# Designing a minibinder against a Stenotrophomonas DUF4265 protein

The starting design is an 86-residue minibinder that lays two helices, a strand and its final helix against a DUF4265 domain-containing protein from Stenotrophomonas.

Target: MNKAEYVKVAFKLPRGDDGYPPVDWENLWAIPLSDGSYLVDSVPFYVKLISSGDVVAASHVDGQLTFQNFLAAGGHSTVRVIVYEVDRVAELRSKLSGLGCATELSNVPSFFSVDVPPDVNLSAVVNFLERFAGQGVLDYEEASIQHDNGDVLAVDVE

Starting design: MLDSYMDSGSRRMLQAFKRLLFEAIKAEGKLSDEEITKLLDENPREAFRRYFGASSDDVDFEEVDGEARLDYTPAAPERRRARRQQ

Here is the predicted structure of the unmutated complex.
């Protein structure tokens, strides 16, 4: 298991005048596939529309393996969460794990990413987060929605 | 979609980051609320770099063509497994 060969694939982020995202590039860990594509194995913190489990094309640009285009969805959705009281991070991550998600901590203790596997009910995850957001405990974003059970279409208001 | 108006999710995350930065800077006790607000309005990337990036192994600073570049790299897969189990 630890013999898997991982490489970094660099994703350029938009530079907005408002300072978000607060970094210029995000590197995602990926596994090179035999056909020359790359299987993403990070749960992104800033990149949008890419989830762990996706397959992407990448090539070297100025000595850096760089994202070129999306190839295939893995079916995972990605959510990112900022919790306003750091002491509640462990509790919220535990509850998300109970719903079937994996979570990853960032360099900012109150900020973590959420992997929502294809077999997890995305609506249950979003409803859970909405309850805590309504209490002022956290804010979150749906960074990549790949669940196609009609949740996105049925509740898509924007 | 990449260069659309800041969508509602990105706007929420921006405001949440600014809130976290405000509290971190305020806890230092060196700036007034007004000074902090001005810093976050005028130079939010420098605030992030200084208060969250400079002490982190996950954030690297590079100079590319004479400009500072901030790169984020999440924990390597072996460290990420340990983090998932927490």
């Amino acid at each position: 298991m630890n013999k898997a060969e991982y490489v970094k694939v660099a994703f350029k982020l938009p530079r907005g005048d408002d300072g978000y995202p607060p970094v210029d590039w995000e590197n995602l860990w990926a596994i090179p596939l035999s056909d020359g594509s790359y299987l993403v194995d990070s749960v992104p913190f800033y990149v949008k529309l890419i989830s762990s489990g996706d397959v992407v094309a990448a090539s070297h640009v100025d000595g850096q393996l760089t994202f070129q285009n999306f190839l295939a969805a893995g079916g995972h959705s990605t959510v990112r969460v900022i919790v306003y009281e750091v002491d509640r991070v462990a509790e919220l991550r535990s509850k998300l794990s109970g719903l079937g998600c994996a979570t990853e901590l960032s360099n900012v203790p109150s900020f973590f990413s959420v992997d929502v596997p294809p077999d997890v009910n995305l609506s249950a995850v979003v409803n859970f987060l909405e309850r805590f957001a309504g209490q002022g405990v956290l804010d979150y974003e749906e960074a990549s929605i790949q669940h196609d059970n009609g949740d996105v279409l049925a509740v898509d208001v924007e | 979609m990449l260069d659309s108006y800041m969508d509602s999710g990105s706007r929420r995350m921006l405001q949440a980051f600014k809130r976290l930065l405000f509290e971190a800077i305020k806890a230092e006790g060196k700036l007034s609320d007004e000074e902090i607000t001005k810093l976050l309005d005028e130079n939010p990337r420098e605030a992030f770099r200084r208060y969250f990036g400079a002490s982190s192994d996950d954030v690297d600073f590079e100079e590319v063509d004479g400009e500072a570049r901030l790169d984020y790299t999440p924990a390597a897969p072996e460290r990420r497994r340990a983090r998932r189990q927490q």

The binder's first helix rests on target Tyr20, Ile82 and Phe111, and its third on Gly19 and Pro22. Its second strand pairs with the target's backbone at Asp24, Trp25 and Asn27, and its final helix reaches Trp29, Asp41 and Glu104.

Nobody has measured binding here: every structure and outcome is a computed prediction. Each round makes replacements in the current lead, the best binder so far. Replaced residues are always the binder's, and the partners they touch are the target's.

## Round 1: serine 10 to glycine, methionine 13 to lysine

Problem: Ser10 touches Tyr20 and hydrogen-bonds to Lys48; Met13 nestles among Tyr20, Ile82, Phe111 and their neighbours. A colleague expects this variant to bind more poorly. Do you agree?

Solution: Yes, predicted binding is weaker. Gly10 loses both contacts and Lys13 loses Phe111. A charge among greasy residues may be costly, though glycine could also loosen the helix.

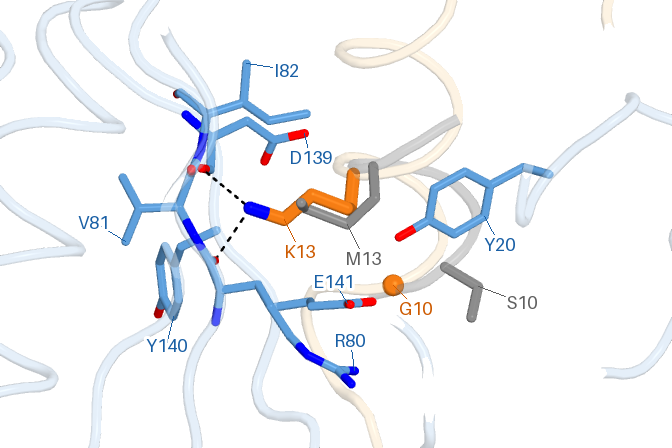
Serine 10 to glycine and methionine 13 to lysine near Tyr20, Ile82 and Glu141, with old side chains gray, new ones orange and target residues blue. Throughout, dashed lines are the polar contacts of just the one model drawn; the text goes by what most predictions agree on, which may be fewer bonds.

## Round 2: lysine 18 to leucine, leucine 20 to arginine

Problem: Lys18 grazes Asp18, while Leu20 lies against Ile82, Tyr84 and Ser110. Do these replacements weaken binding?

Solution: Yes, in the model they do. Leu18 makes no lasting contact, and Arg20 hydrogen-bonds to Ser110 but loses Tyr84. This patch probably prefers a nonpolar partner.

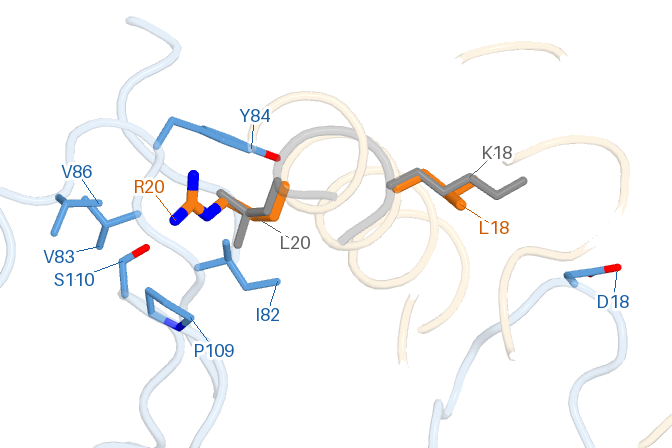
Lysine 18 to leucine and leucine 20 to arginine, with Asp18, Ile82, Tyr84 and Ser110.

## Round 3: proline 74 to tyrosine, glutamate 78 to leucine

Problem: Pro74 touches Phe45 and makes a backbone hydrogen bond to Trp29; Glu78 has no regular partner. Which way does binding move?

Solution: Nowhere; the prediction stays about flat. Neither new residue engages the target. The binder shifts, losing bonds to Asp24 while its Val59 gains Phe45, perhaps an even trade.

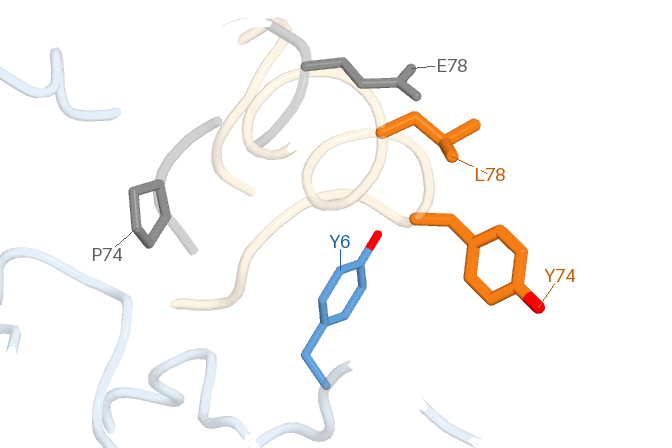
Proline 74 to tyrosine and glutamate 78 to leucine, with Tyr6, the old binder overlaid on the new pose.

## Round 4: leucine 2 to valine, lysine 18 to leucine

Problem: Leu2 has no lasting partner, and Lys18 only brushes Asp18. True or false: this variant binds less well than the current lead.

Solution: False; it is predicted to bind about as well. Neither new residue holds the target. Since Leu18 is tolerated here, Arg20 is the likelier culprit in round 2.

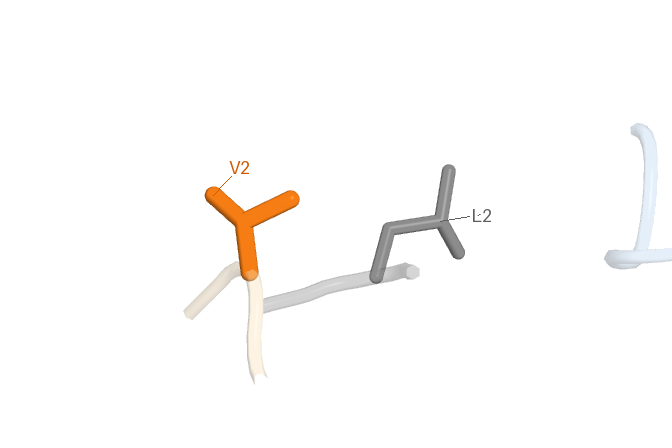
Leucine 2 to valine, with no target residue near enough to draw.

## Round 5: glutamine 15 to arginine, aspartate 71 to serine

Problem: Gln15 is out of contact, and Asp71 leans on Trp25. Is the change good or bad for binding?

Solution: Neither, by prediction. Arg15 stays free and Ser71 skims Trp25 and Asn27, suggesting that the aspartate contributes little.

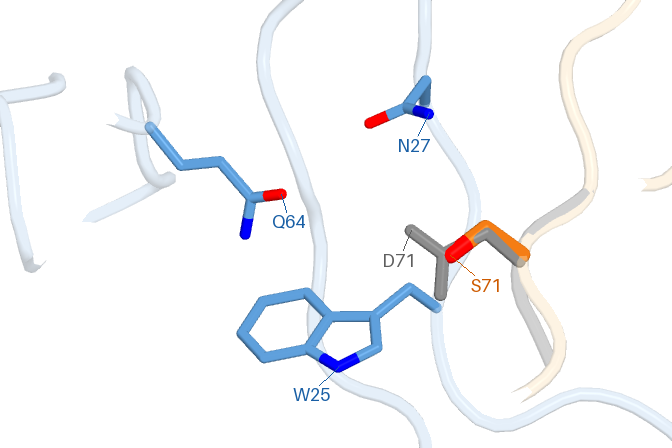
Aspartate 71 to serine, with Trp25, Asn27 and Gln64.

## Round 6: phenylalanine 17 to lysine, arginine 81 to isoleucine

Problem: Phe17 sits among Tyr20, Tyr46, Ile82 and Phe111; Arg81 has no steady partner. Is your colleague justified in expecting poorer binding?

Solution: Yes, modelled binding falls. Lys17 hydrogen-bonds to Tyr20 but loses Tyr46, while Ile81 stays unengaged. Trading a ring for a charge in this aromatic pocket is the probable cause.

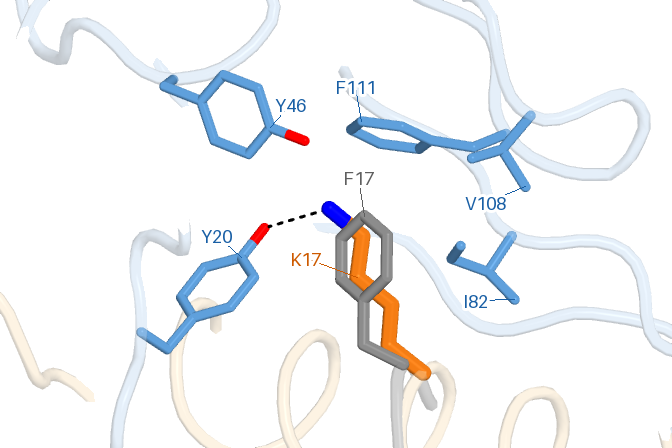
Phenylalanine 17 to lysine, with Tyr20, Tyr46, Ile82 and Phe111.

## Round 7: leucine 14 to glycine, glutamate 78 to aspartate

Problem: Leu14 rests on Asp18 and Tyr20, and Glu78 is free. Does this pair weaken binding?

Solution: No, predicted binding looks unaffected. Gly14 hardly reaches those partners and Asp78 has none, so the leucine's packing seems dispensable.

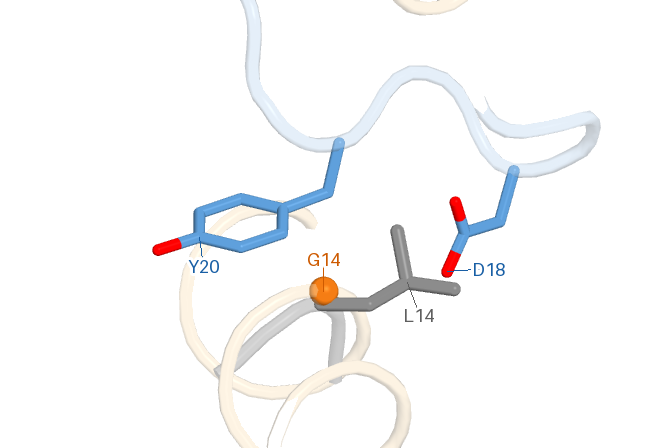
Leucine 14 to glycine, with Asp18 and Tyr20.

## Round 8: proline 44 to phenylalanine, tyrosine 72 to glutamine

Problem: Pro44 touches Gly19. Tyr72 contacts Val23, Phe45, Tyr46 and Asn107, and pairs its backbone with Trp25 and Asn27. In which direction does binding go?

Solution: Upward, in the prediction, and this becomes the current lead. Phe44 adds Pro22. The binder shifts: Gln72 moves to Trp29, and binder Leu70 takes over the tyrosine's backbone pairing and much of its packing. The strand may fit better this way, but the two replacements cannot be credited separately.

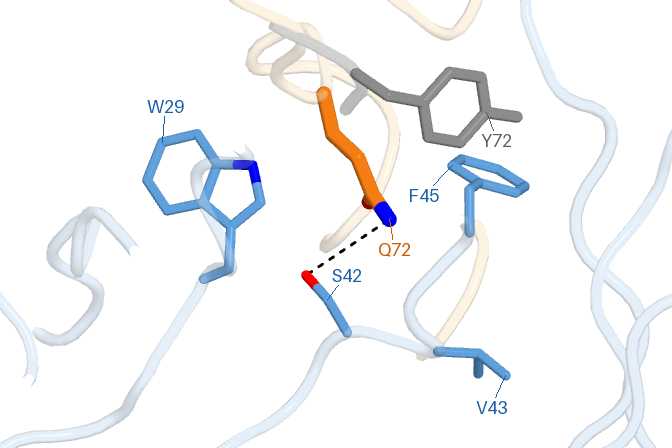
Tyrosine 72 to glutamine, with Trp29, Val43 and Phe45, the old binder overlaid on the new pose.

## Round 9: leucine 14 to valine, arginine 19 to methionine

Problem: Leu14 touches Asp18 and Tyr20, and Arg19 lies on Tyr84. True or false: these replacements reduce binding.

Solution: False; computed binding is comparable. Val14 keeps Tyr20 and Met19 keeps Tyr84, which apparently needs no positive charge beside it.

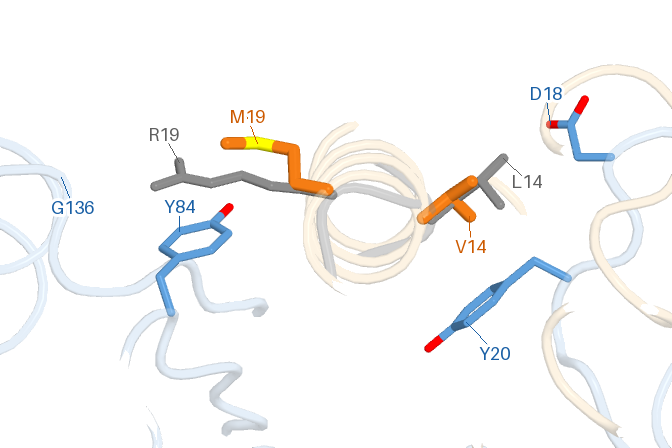
Leucine 14 to valine and arginine 19 to methionine, with Asp18, Tyr20 and Tyr84.

## Round 10: methionine 13 to glutamine, phenylalanine 61 to valine

Problem: Met13 lies among Tyr20, Ile82 and Phe111, and Phe61 touches Val23. Good or bad for binding?

Solution: Neither, the model says. Val61 touches Asn107 instead. Gln13 loses Phe111 but hydrogen-bonds to the backbone of target Arg80, so this site seems to accept an uncharged polar residue.

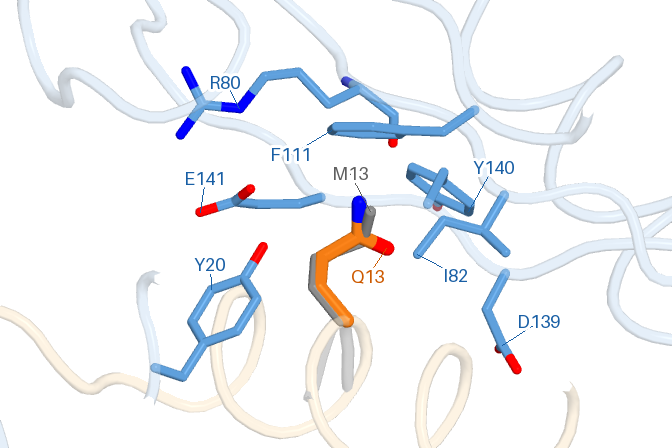
Methionine 13 to glutamine, with Tyr20, Arg80, Ile82 and Phe111.

## Round 11: leucine 70 to isoleucine, glutamine 72 to proline

Problem: Leu70 packs against Val23, Glu26, Phe45 and Tyr46, and Gln72 against Trp29. Your colleague expects poorer binding; what is your opinion?

Solution: Binding is instead predicted to strengthen, and both replacements carry forward. Ile70 keeps the same partners, while Pro72 adds Asn27 and backbone hydrogen bonds to Lys8 and Trp29. Isoleucine suits strands and proline restricts the backbone, so either may steady this segment.

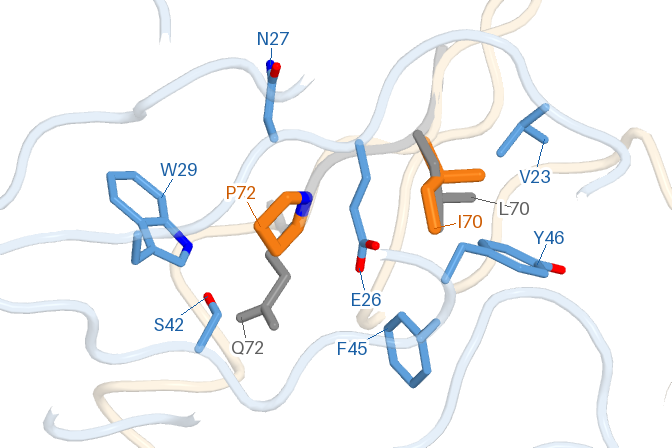
Leucine 70 to isoleucine and glutamine 72 to proline, with Val23, Asn27, Trp29 and Phe45.

## Round 12: glutamate 67 to valine, proline 77 to leucine

Problem: Glu67 forms a salt bridge with Lys12, touches Asp24 and hydrogen-bonds to Trp25. Pro77 rests on Tyr6 and Trp29. Does replacing them weaken binding?

Solution: No, it strengthens predicted binding, giving a new current lead. Val67 keeps only Asp24, and Leu77 retains both rings. Binder Arg83 and Arg84 gain salt bridges to Glu104 and Asp41. Less negative charge beside Asp24, or a better-seated final helix, could explain the gain.

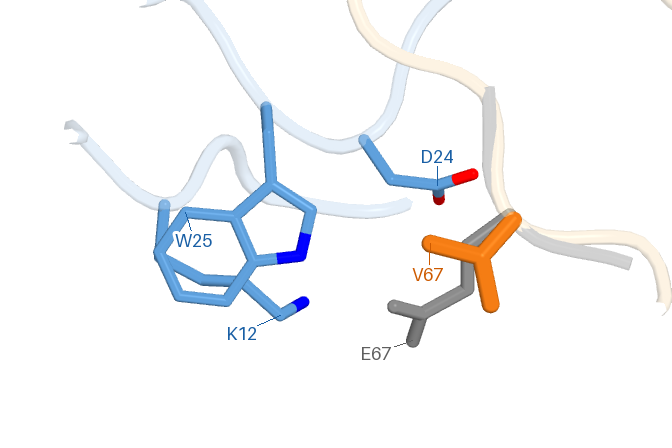
Glutamate 67 to valine, with Lys12, Asp24 and Trp25.

## Round 13: arginine 69 to serine, aspartate 71 to serine

Problem: Arg69 lies on Trp25 and hydrogen-bonds to Asn27 and Gln64. Asp71 now forms a salt bridge with Lys8 and a hydrogen bond with Asn27. Where does binding go?

Solution: It stays about level in the model. Ser69 scarcely touches Trp25, and Ser71 keeps the Asn27 bond without the salt bridge. Backbone pairing probably matters more than these side chains.

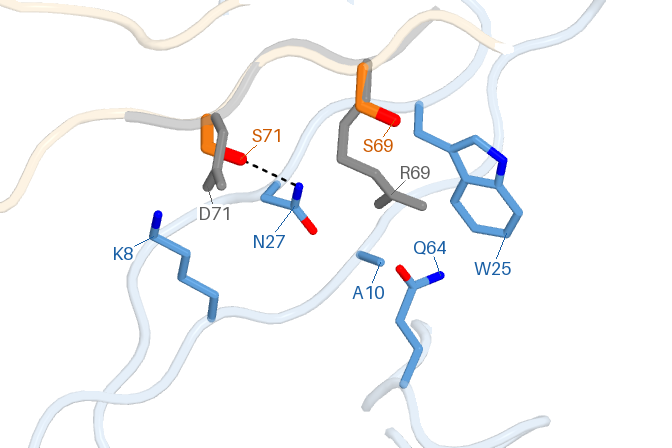
Arginine 69 and aspartate 71 to serine, with Lys8, Trp25, Asn27 and Gln64.

## Round 14: glycine 9 to valine, leucine 20 to serine

Problem: Gly9 grazes Lys48 and Glu141, while Leu20 covers Ile82, Tyr84 and Ser110. True or false: the variant binds less well.

Solution: True, as predicted binding drops. Val9 meets Glu141, but Ser20 hardly reaches the leucine's partners. Together with round 2, this suggests that position 20 needs nonpolar bulk, though Val9 may contribute.

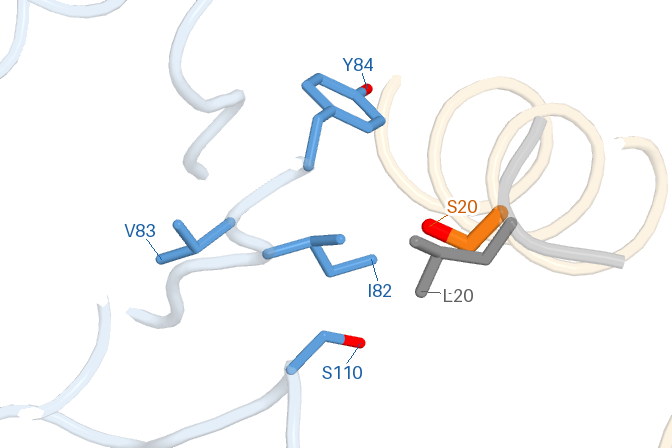
Leucine 20 to serine, with Ile82, Tyr84 and Ser110.

## Round 15: aspartate 71 to glutamate, leucine 77 to tyrosine

Problem: Asp71 engages Lys8 and Asn27, and Leu77 lies on Tyr6 and Trp29. Is this pair good or bad for binding?

Solution: Neither, computationally. Glu71 keeps the same contacts, and Tyr77 adds a hydrogen bond to Asp41, which may merely replace bonds to water.

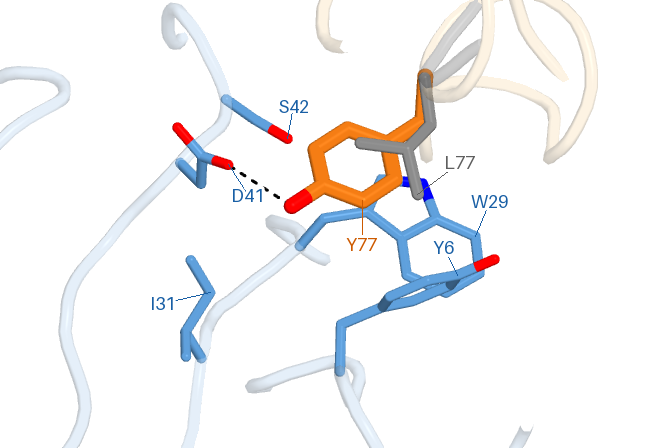
Leucine 77 to tyrosine, with Tyr6, Trp29 and Asp41.

## Round 16: phenylalanine 17 to tyrosine, aspartate 71 to arginine

Problem: Phe17 sits among Tyr20, Tyr46, Ile82, Val108 and Phe111, and Asp71 pairs with Lys8. Would you share your colleague's expectation of poorer binding?

Solution: No, predicted binding is comparable. Tyr17 preserves the ring's packing and hydrogen-bonds to Tyr46. Arg71 puts like charge beside Lys8, yet the pair is tolerated, again suggesting that position 71 is undemanding.

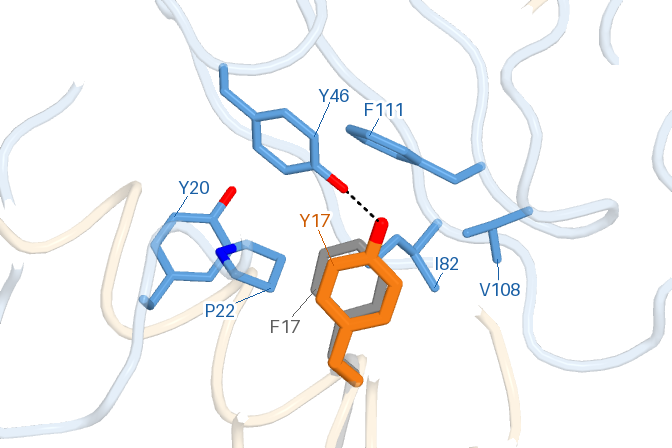
Phenylalanine 17 to tyrosine, with Tyr20, Tyr46, Ile82 and Phe111.

## What this target wants

The best design comes from round 12 and carries Phe44, Val67, Ile70, Pro72 and Leu77. It is predicted to bind far better than the start, with a confidently modelled interface.

Final design: MLDSYMDSGSRRMLQAFKRLLFEAIKAEGKLSDEEITKLLDENFREAFRRYFGASSDDVDFEEVDGVARIDPTPAALERRRARRQQ

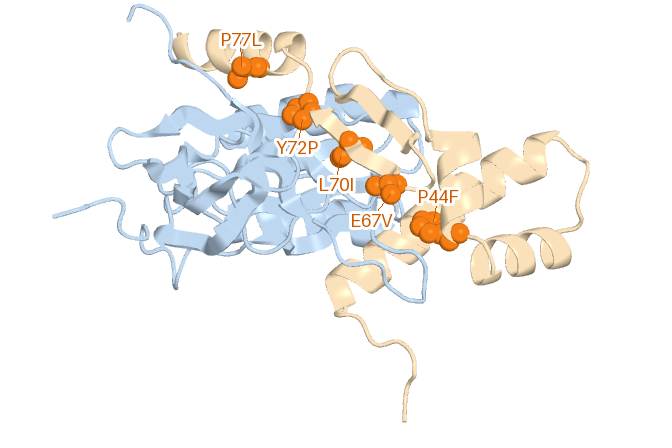
The final complex, with the target pale blue, the binder pale orange and side chains that differ from the start as orange spheres.

On the binder's first helix, the predictions favor an aromatic ring at position 17, leucine at 20 and an uncharged residue at 13, together covering the target's surface around Tyr20, Ile82, Tyr84 and Phe111. They favor a strand paired with target Asp24 to Asn27, with valine at 67, isoleucine at 70 against Phe45 and Tyr46, and proline at 72 beside Trp29. Binder Phe44 covers target Pro22, Leu77 covers Tyr6 and Trp29, and the final helix's arginines meet Asp41 and Glu104.

Binder positions 14, 19, 69 and 71 appear forgiving. Because replacements came in pairs, individual roles remain inferences, but the predictions argue against lysine at 13 or 17, and against arginine or serine at 20.